Student: What chemical problem does this site on a bacterial acetyltransferase pose for a binder?

Tutor: Its strands offer mostly nonpolar side chains, bordered by lysines, while its glycine-rich loops leave backbone accessible. A binder has to cover the greasy surface without burying polar groups that have no partner. The structures and binding effects we discuss are computed, not measured, and may be mistaken.

Student: Here is the target: MTEKEKCAAGLLYDANYDKQLISERIACKDLCLEYNQLKNSDAGNRNKLIRKIIGSTKENICIEPSFWCDYGYNIEIGEDFYANHNLIILDCAKVRFGNHVFIGPNCSFYTAGHPLDAEQRNKGLEYARPITIGDNVWLGGNVVVLPGVSIGNNTVIGAGSVVTKDIPDHVVAVGNPCKVIKSIEHNHNQNI

And the starting minibinder, 64 residues long: GLKKISFDELLYYLFSIANVISSTLEELEDDDDIKFTLEMVTSDGTVYTFYIGRNDEYYYREER

Backbone model:
Amino acid sequence: MTEKEKCAAGLLYDANYDKQLISERIACKDLCLEYNQLKNSDAGNRNKLIRKIIGSTKENICIEPSFWCDYGYNIEIGEDFYANHNLIILDCAKVRFGNHVFIGPNCSFYTAGHPLDAEQRNKGLEYARPITIGDNVWLGGNVVVLPGVSIGNNTVIGAGSVVTKDIPDHVVAVGNPCKVIKSIEHNHNQNI
Amino acid sequence: GLKKISFDELLYYLFSIANVISSTLEELEDDDDIKFTLEMVTSDGTVYTFYIGRNDEYYYREER
């Protein structure tokens, strides 16, 4: 198995010395750098370039600069996506966003981890676990999502949270570690 | 002192404070009225402390 194939299978893999993976990250980071240097008024070129970076998108997306990711091709974005400034996605595994996702500034999505064993870590070994964000999700600013986490549909995450475990549908969750503090009802009663 | 707020006002703070650098949640298992405390620290040094009640009651205080 190639190191890229090991990574895709969720196995421990050589992230840091494999030539193919290094080349792919360099290429992706060069595109991110170009994206981050485009003028905001240059909507046409910004739209073209972000779609070249990200693996799949729908029609209406807006990602404010700066934006950084490792590979780009593991990112899948649904319709009506908005991310505020300084979004970081370490997409060593798949990061999937549903429809109508709103992300506050300075949010980070980490699929990558290192072994606890120092010898393995010093050899450049990593693992990657996918992240899944449902439909109609709102993240406040400065939210960190850790490897392997799923956030359910119709859920909101308060600013400054560190999401270490799965969050169910239809809740408000906050803090570090992030925990559910209230359920969200569907019917209209002046909340949200 | 503590100011009583609605859940909608709590949501406003949870999403309107853009420069939060720390958001510490503590669960209070032995308190009859308060389930969680949430301390949000902003980059300018302002600290917001929220008290999340067991009976849909919410409070906060701000320190500069």
């Amino acid at each position: 198995m190639t190191e890229k194939e090991k990574c895709a299978a969720g196995l421990l893999y050589d992230a840091n010395y494999d030539k193919q993976l290094i080349s792919e990250r360099i290429a992706c980071k060069d595109l991110c750098l170009e994206y981050n240097q485009l003028k905001n008024s240059d909507a046409g070129n910004r739209n073209k370039l972000i779609r070249k970076i990200i693996g799949s998108t729908k029609e209406n997306i807006c990602i404010e600069p700066s934006f950084w990711c490792d590979y780009g091709y593991n990112i899948e974005i649904g319709e009506d996506f908005y991310a505020n400034h300084n979004l970081i996605i370490l997409d060593c595994a798949k990061v999937r966003f549903g429809n109508h996702v709103f992300i506050g500034p300075n949010c980070s999505f980490y699929t990558a981890g290192h072994p606890l064993d120092a010898e393995q870590r010093n050899k450049g070994l990593e693992y990657a676990r996918p992240i899944t964000i449902g439909d109609n999700v709102w993240l406040g600013g400065n939210v960190v999502v850790l490897p392997g986490v799923s956030i359910g549909n119709n859920t909101v995450i308060g600013a400054g949270s560190v999401v270490t475990k799965d969050i169910p549908d239809h809740v408000v969750a906050v803090g570090n570690p992030c925990k559910v503090i209230k359920s969200i009802e569907h019917n209209h009663n002046q909340n949200i | 002192g503590l100011k009583k707020i609605s859940f909608d006002e709590l949501l406003y703070y949870l999403f309107s404070i853009a420069n939060v650098i720390s958001s510490t949640l503590e669960e209070l298992e032995d308190d009859d009225d308060i389930k969680f405390t949430l301390e949000m620290v902003t980059s300018d040094g302002t600290v917001y402390t929220f008290y999340i009640g067991r009976n849909d009651e919410y409070y906060y205080r701000e320190e500069r």

How do they meet?

Tutor: The binder's first helix, the loop after it and its sheet lie against the target's W138 to N142, V156 to G160 and V172 to K182. Every residue we mention above 100 is the target's; the rest, including all replacements, are the binder's. Each round is compared with the working design, the best so far.

Student: What does A18T do, in the loop after the helix?

Tutor: Predicted binding is about unchanged. Alanine has no steady target contact, while threonine makes a backbone hydrogen bond to the target's N142. That brings no clear benefit, so A18 stays.

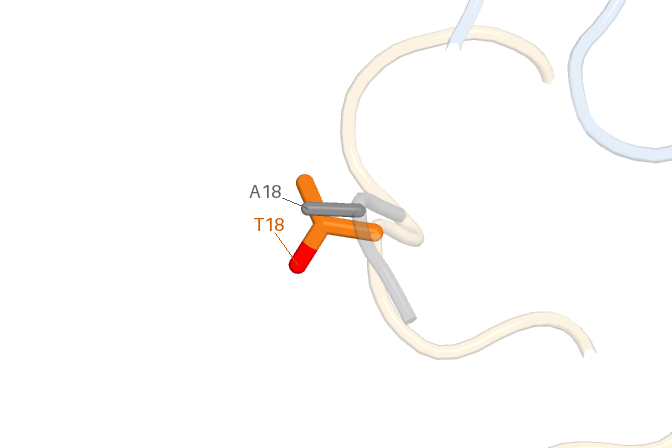
A18T, with no target residue near enough to draw; close-ups show old side chains in gray, new ones in orange and target residues in blue. These views use one predicted model apiece and draw its polar contacts as dashes; a bond that most other predictions lack is treated as absent in the text.

Student: What about L10A and L14N in the helix, with E27H in the first strand?

Tutor: The variant underperforms in silico and has no reliable placement on the target. L10 only grazed I181, but L14 rested against V174 and E27 formed a salt bridge with K179. Losing nonpolar bulk or negative charge could matter; this round cannot separate them.

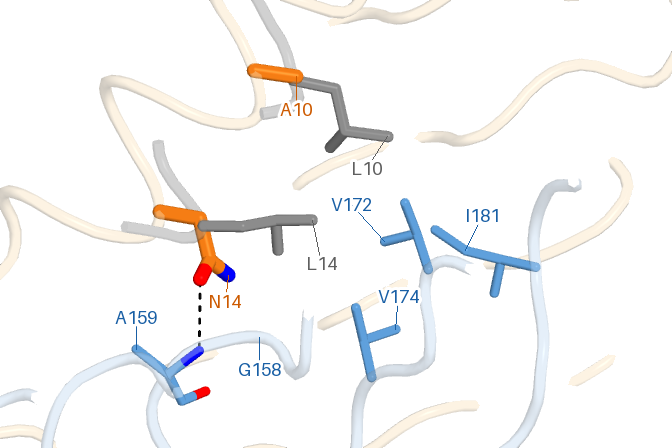
L14N and L10A near target residues G158, A159, V172, V174 and I181.

Student: And L11Q, S23N and L25V, spanning helix, loop and strand?

Tutor: Together they are predicted to bind more weakly. L11 touched the target's V172, S23 lay against G160, and L25 reached K179. The new arrangement is too uncertain to read, though added polarity, a bulkier loop residue and shorter reach are all plausible costs.

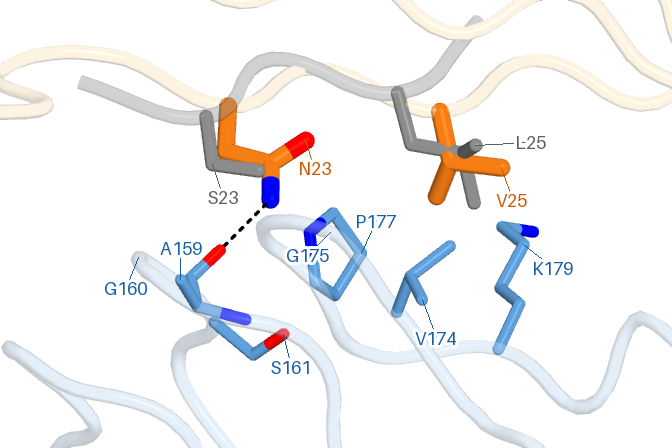
S23N and L25V beside the target's A159 to S161, V174, G175 and K179.

Student: How does F36V fare alone, in the second strand?

Tutor: It underperforms in silico, with no dependable bound structure. The phenylalanine ring lay against the target's K179 and I181. Lysine has a greasy stem below its charge, and valine is probably too short to cover that and the isoleucine.

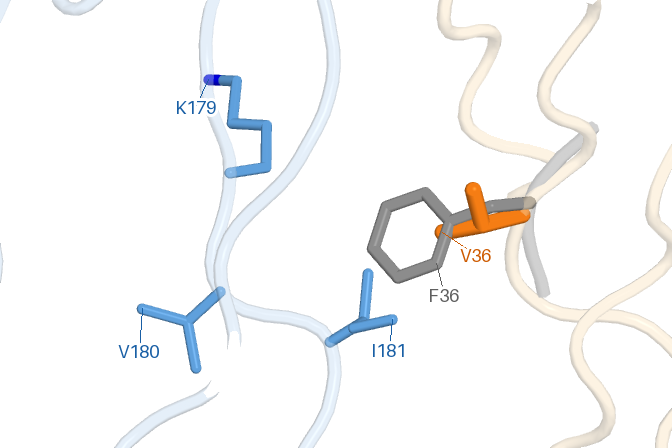
F36V beside target residues K179, V180 and I181.

Student: What happens with Y58L, in the fourth strand?

Tutor: The design is predicted to bind more weakly, and its position becomes uncertain. Y58 only brushed the target's K182, so the contacts explain little. The tyrosine might help support the binder's own fold.

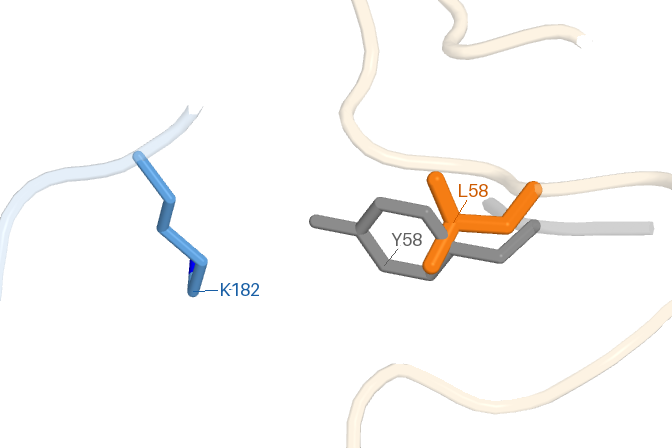
Y58L near the target's K182.

Student: Back in the loop, what about A18V?

Tutor: It performs about like the starting design in silico. Valine gains the same backbone hydrogen bond to N142 that threonine did, so that bond needs no side-chain hydroxyl. The starting sequence remains the working design.

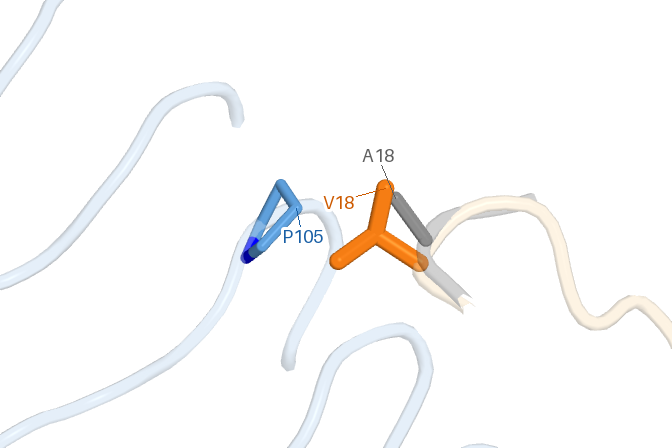
A18V with the target's P105.

Student: And L14F, in the helix?

Tutor: Predicted binding hardly moves. Phenylalanine keeps leucine's contact with V174 and its backbone hydrogen bond to A159, and also reaches G158, V172 and I181. There seems to be room for a ring, but touching more of the target brings no evident gain. L14 stays.

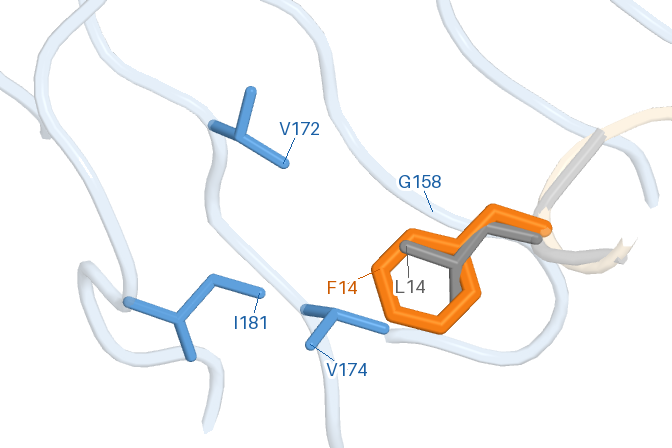
L14F among target residues G158, V172, V174 and I181.

Student: What comes of F7A and L14I in the helix, plus L25V?

Tutor: That combination underperforms in silico and finds no convincing placement. F7 covered the target's V172 and K182, L14 met V174, and L25 met K179. All remain nonpolar, which suggests that size and shape matter too, though no single replacement can be blamed.

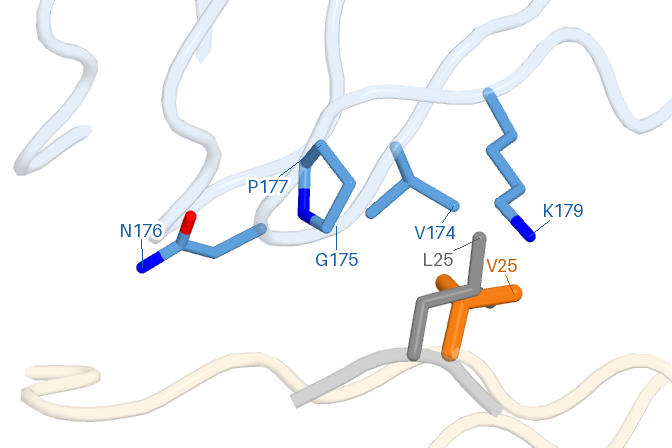
L25V beside the target's V174 to P177 and K179.

Student: What does T24P do, just before the first strand?

Tutor: It is predicted to bind more tightly and joins the working design. Proline, like threonine, only skims the target's N176. The changes lie elsewhere: S23 gains a backbone hydrogen bond with G160, L25 reaches V174 and F7 reaches I181, while the salt bridge from E27 to K179 disappears. Proline restricts the backbone, so it may hold the loop in a shape that seats its neighbors better.

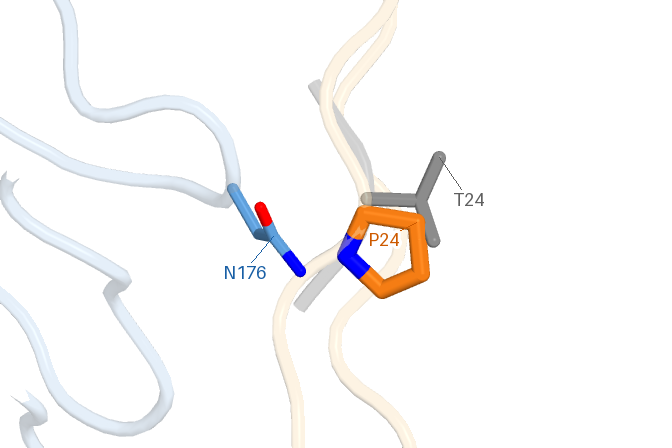
T24P near the target's N176.

Student: And F15M, in the helix?

Tutor: It outperforms the working design in silico by a wide margin and is carried forward. Phenylalanine touched the target's W138, G140, V156, I157 and G158. Methionine keeps W138, V156 and I157 but leaves the glycines. My inference is that a slim, flexible chain settles into this nonpolar patch more easily than a rigid ring.

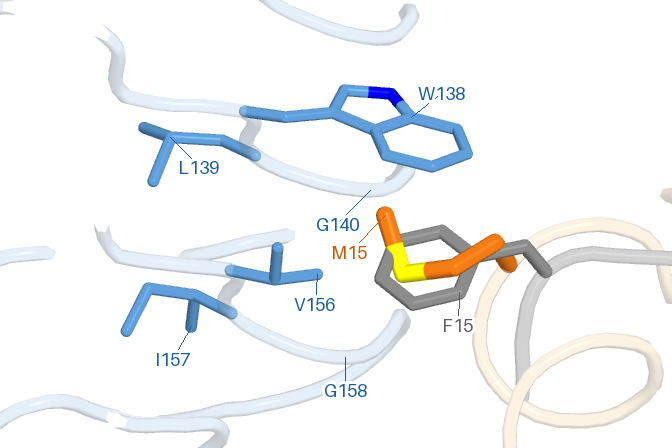
F15M against the target's W138 to G140 and V156 to G158.

Student: What about M15Y at that same position?

Tutor: Now the design is predicted to bind far more weakly. Tyrosine retains only W138, losing V156 and I157; F7 also leaves I181, and L25 leaves V174. A ring with an added hydroxyl probably fits poorly and shifts the binder. M15 stays.

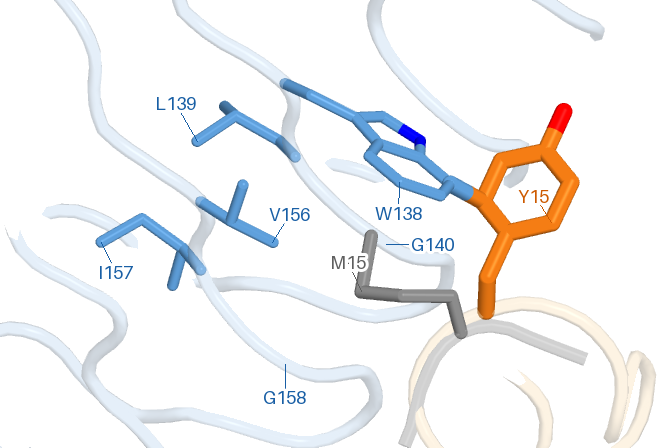
M15Y with target residues W138 to G140 and V156 to G158.

Student: How does M40L do, in the second strand?

Tutor: It comes out roughly level in silico. Methionine rests on the target's A159, which leucine scarcely reaches. S23 gains hydrogen bonds to the backbone of G160, S161 and G175, while L25 loses V174. These shifts may offset each other, and M40 is kept.

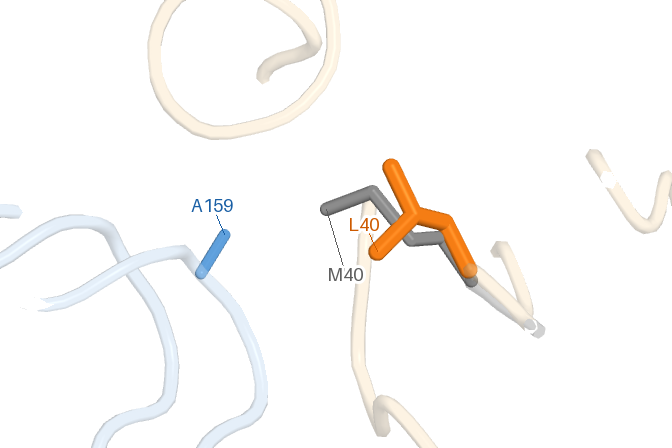
M40L near the target's A159.

Student: What about A18T and S23A in the loop, with Y60V in the fourth strand?

Tutor: The set is predicted to bind more tightly, and all three enter the working design. Positions 18 and 60 have no steady target contact before or after. A23 still lies against G160 and keeps its backbone hydrogen bond with N176, but serine's bonds to A159 and G160 are gone. V20 now reaches G160.

Student: Can we say which replacement is responsible?

Tutor: No. A methyl group may sit closer to the target's loop and cost less to bury than a hydroxyl, but S23A is not isolated. A18T alone made little difference in the starting design, and Y60V could act through the fold.

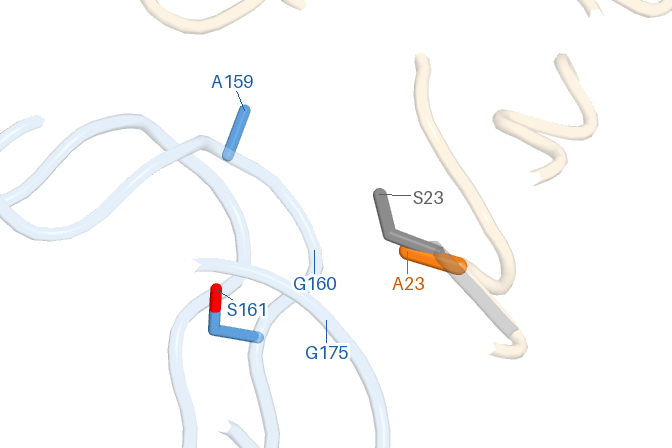
S23A beside target residues A159, G160, S161 and G175.

Student: And L2I and D33E in loops, with V47I in the third strand?

Tutor: Predicted binding is much the same. These conservative replacements have no steady target contact in either form, although L25 loses V174 elsewhere. None is retained.

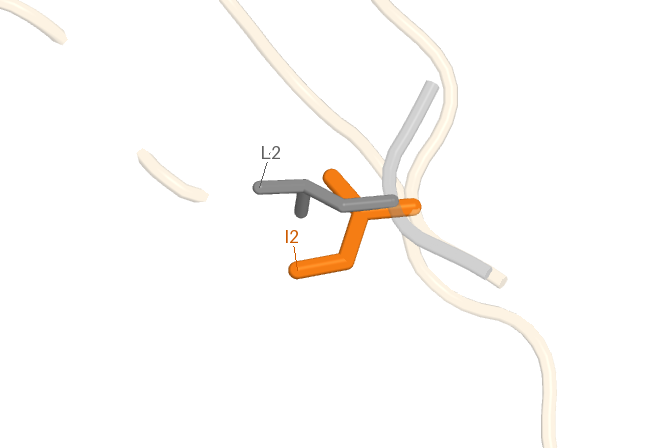
L2I, with no target residue near enough to draw.

Student: What follows from L14R, I17N and L25N, across helix, loop and strand?

Tutor: They underperform severely in silico, leaving no trustworthy bound arrangement. L14 and L25 both touched the target's V174, L25 also lay along G175 and K179, and I17 grazed A159. Charged or polar groups there would probably shed water without finding partners, though their separate effects are unknown.

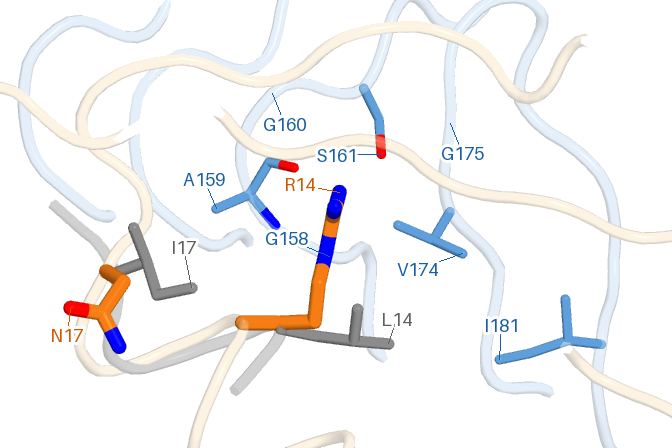
L14R and I17N laid onto the earlier design's pose, near target residues G158 to S161, V174, G175 and I181.

Student: What does M15N do in the helix?

Tutor: It is predicted to bind more weakly. Asparagine keeps W138 and hydrogen bonds to the backbone of A159, but gives up V156 and I157. Elsewhere V20 loses G160, L25 loses V174 and M40 loses A159. A short polar side chain apparently cannot make up for methionine's nonpolar reach.

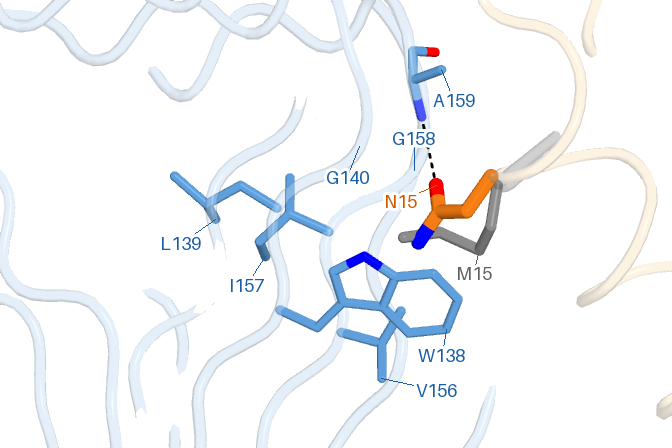
M15N with target residues W138 to G140 and V156 to A159.

Student: And V20A in the loop, with L25F and M40Q in the sheet?

Tutor: This variant underperforms heavily in silico. A20 keeps its hold on the target's N142 and A159 but loses G160. F25 gains I181 while losing V174 and the backbone hydrogen bond with N176. Q40 trades nonpolar contact with A159 for a hydrogen bond to its backbone. A23 gains G175, and F36 loses K179. The ring may displace its neighbors, but any of the three could contribute.

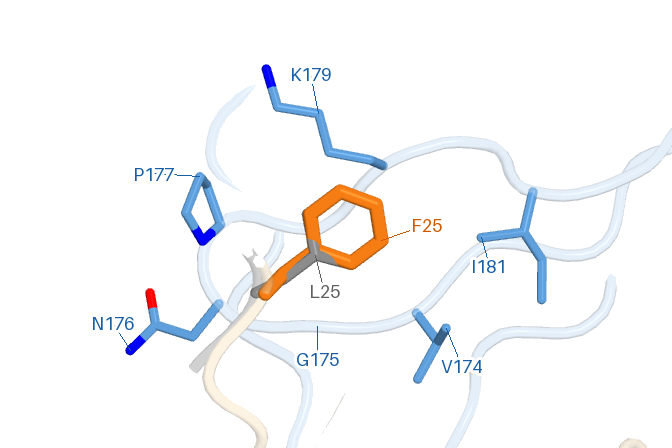
L25F beside the target's V174 to P177, K179 and I181.

Student: Which design comes out best overall?

Tutor: The one carrying F15M, A18T, S23A, T24P and Y60V. It is predicted to bind far more tightly than the start, and its interface is modelled with confidence.

Its sequence is: GLKKISFDELLYYLMSITNVISAPLEELEDDDDIKFTLEMVTSDGTVYTFYIGRNDEYYVREER

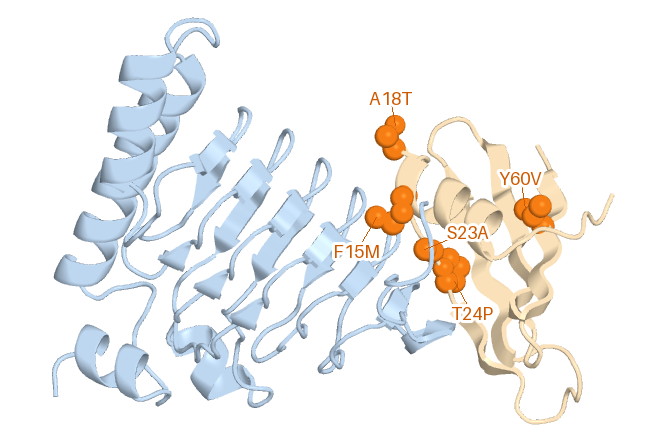
The final complex, with the target in pale blue, the binder in pale orange and side chains that differ from the start as orange spheres.

Student: So what does this target want from a binder?

Tutor: The predictions favor well-fitted nonpolar side chains. The clearest preference is flexible methionine at position 15, against the target's W138, V156 and I157. Leucine or phenylalanine at 14 covers V174, and the ring of F36 spans K179 and I181. F7, L25, L38, M40 and I52 extend that cover, and D56 pairs with K182, though their individual worth is less certain.

In the loop, the predictions favor proline at 24, with compact V20 and A23 against the target's G160. Backbone hydrogen bonds link binder position 14 to A159, 20 to N142, and 23 and 25 to N176.

They argue against rings or a short polar side chain at 15, shrinking F36, and swapping Y58 for leucine. From grouped replacements alone, they also caution against polar residues at 14 and 25. Extra contacts or hydrogen bonds are no reason in themselves to expect tighter binding.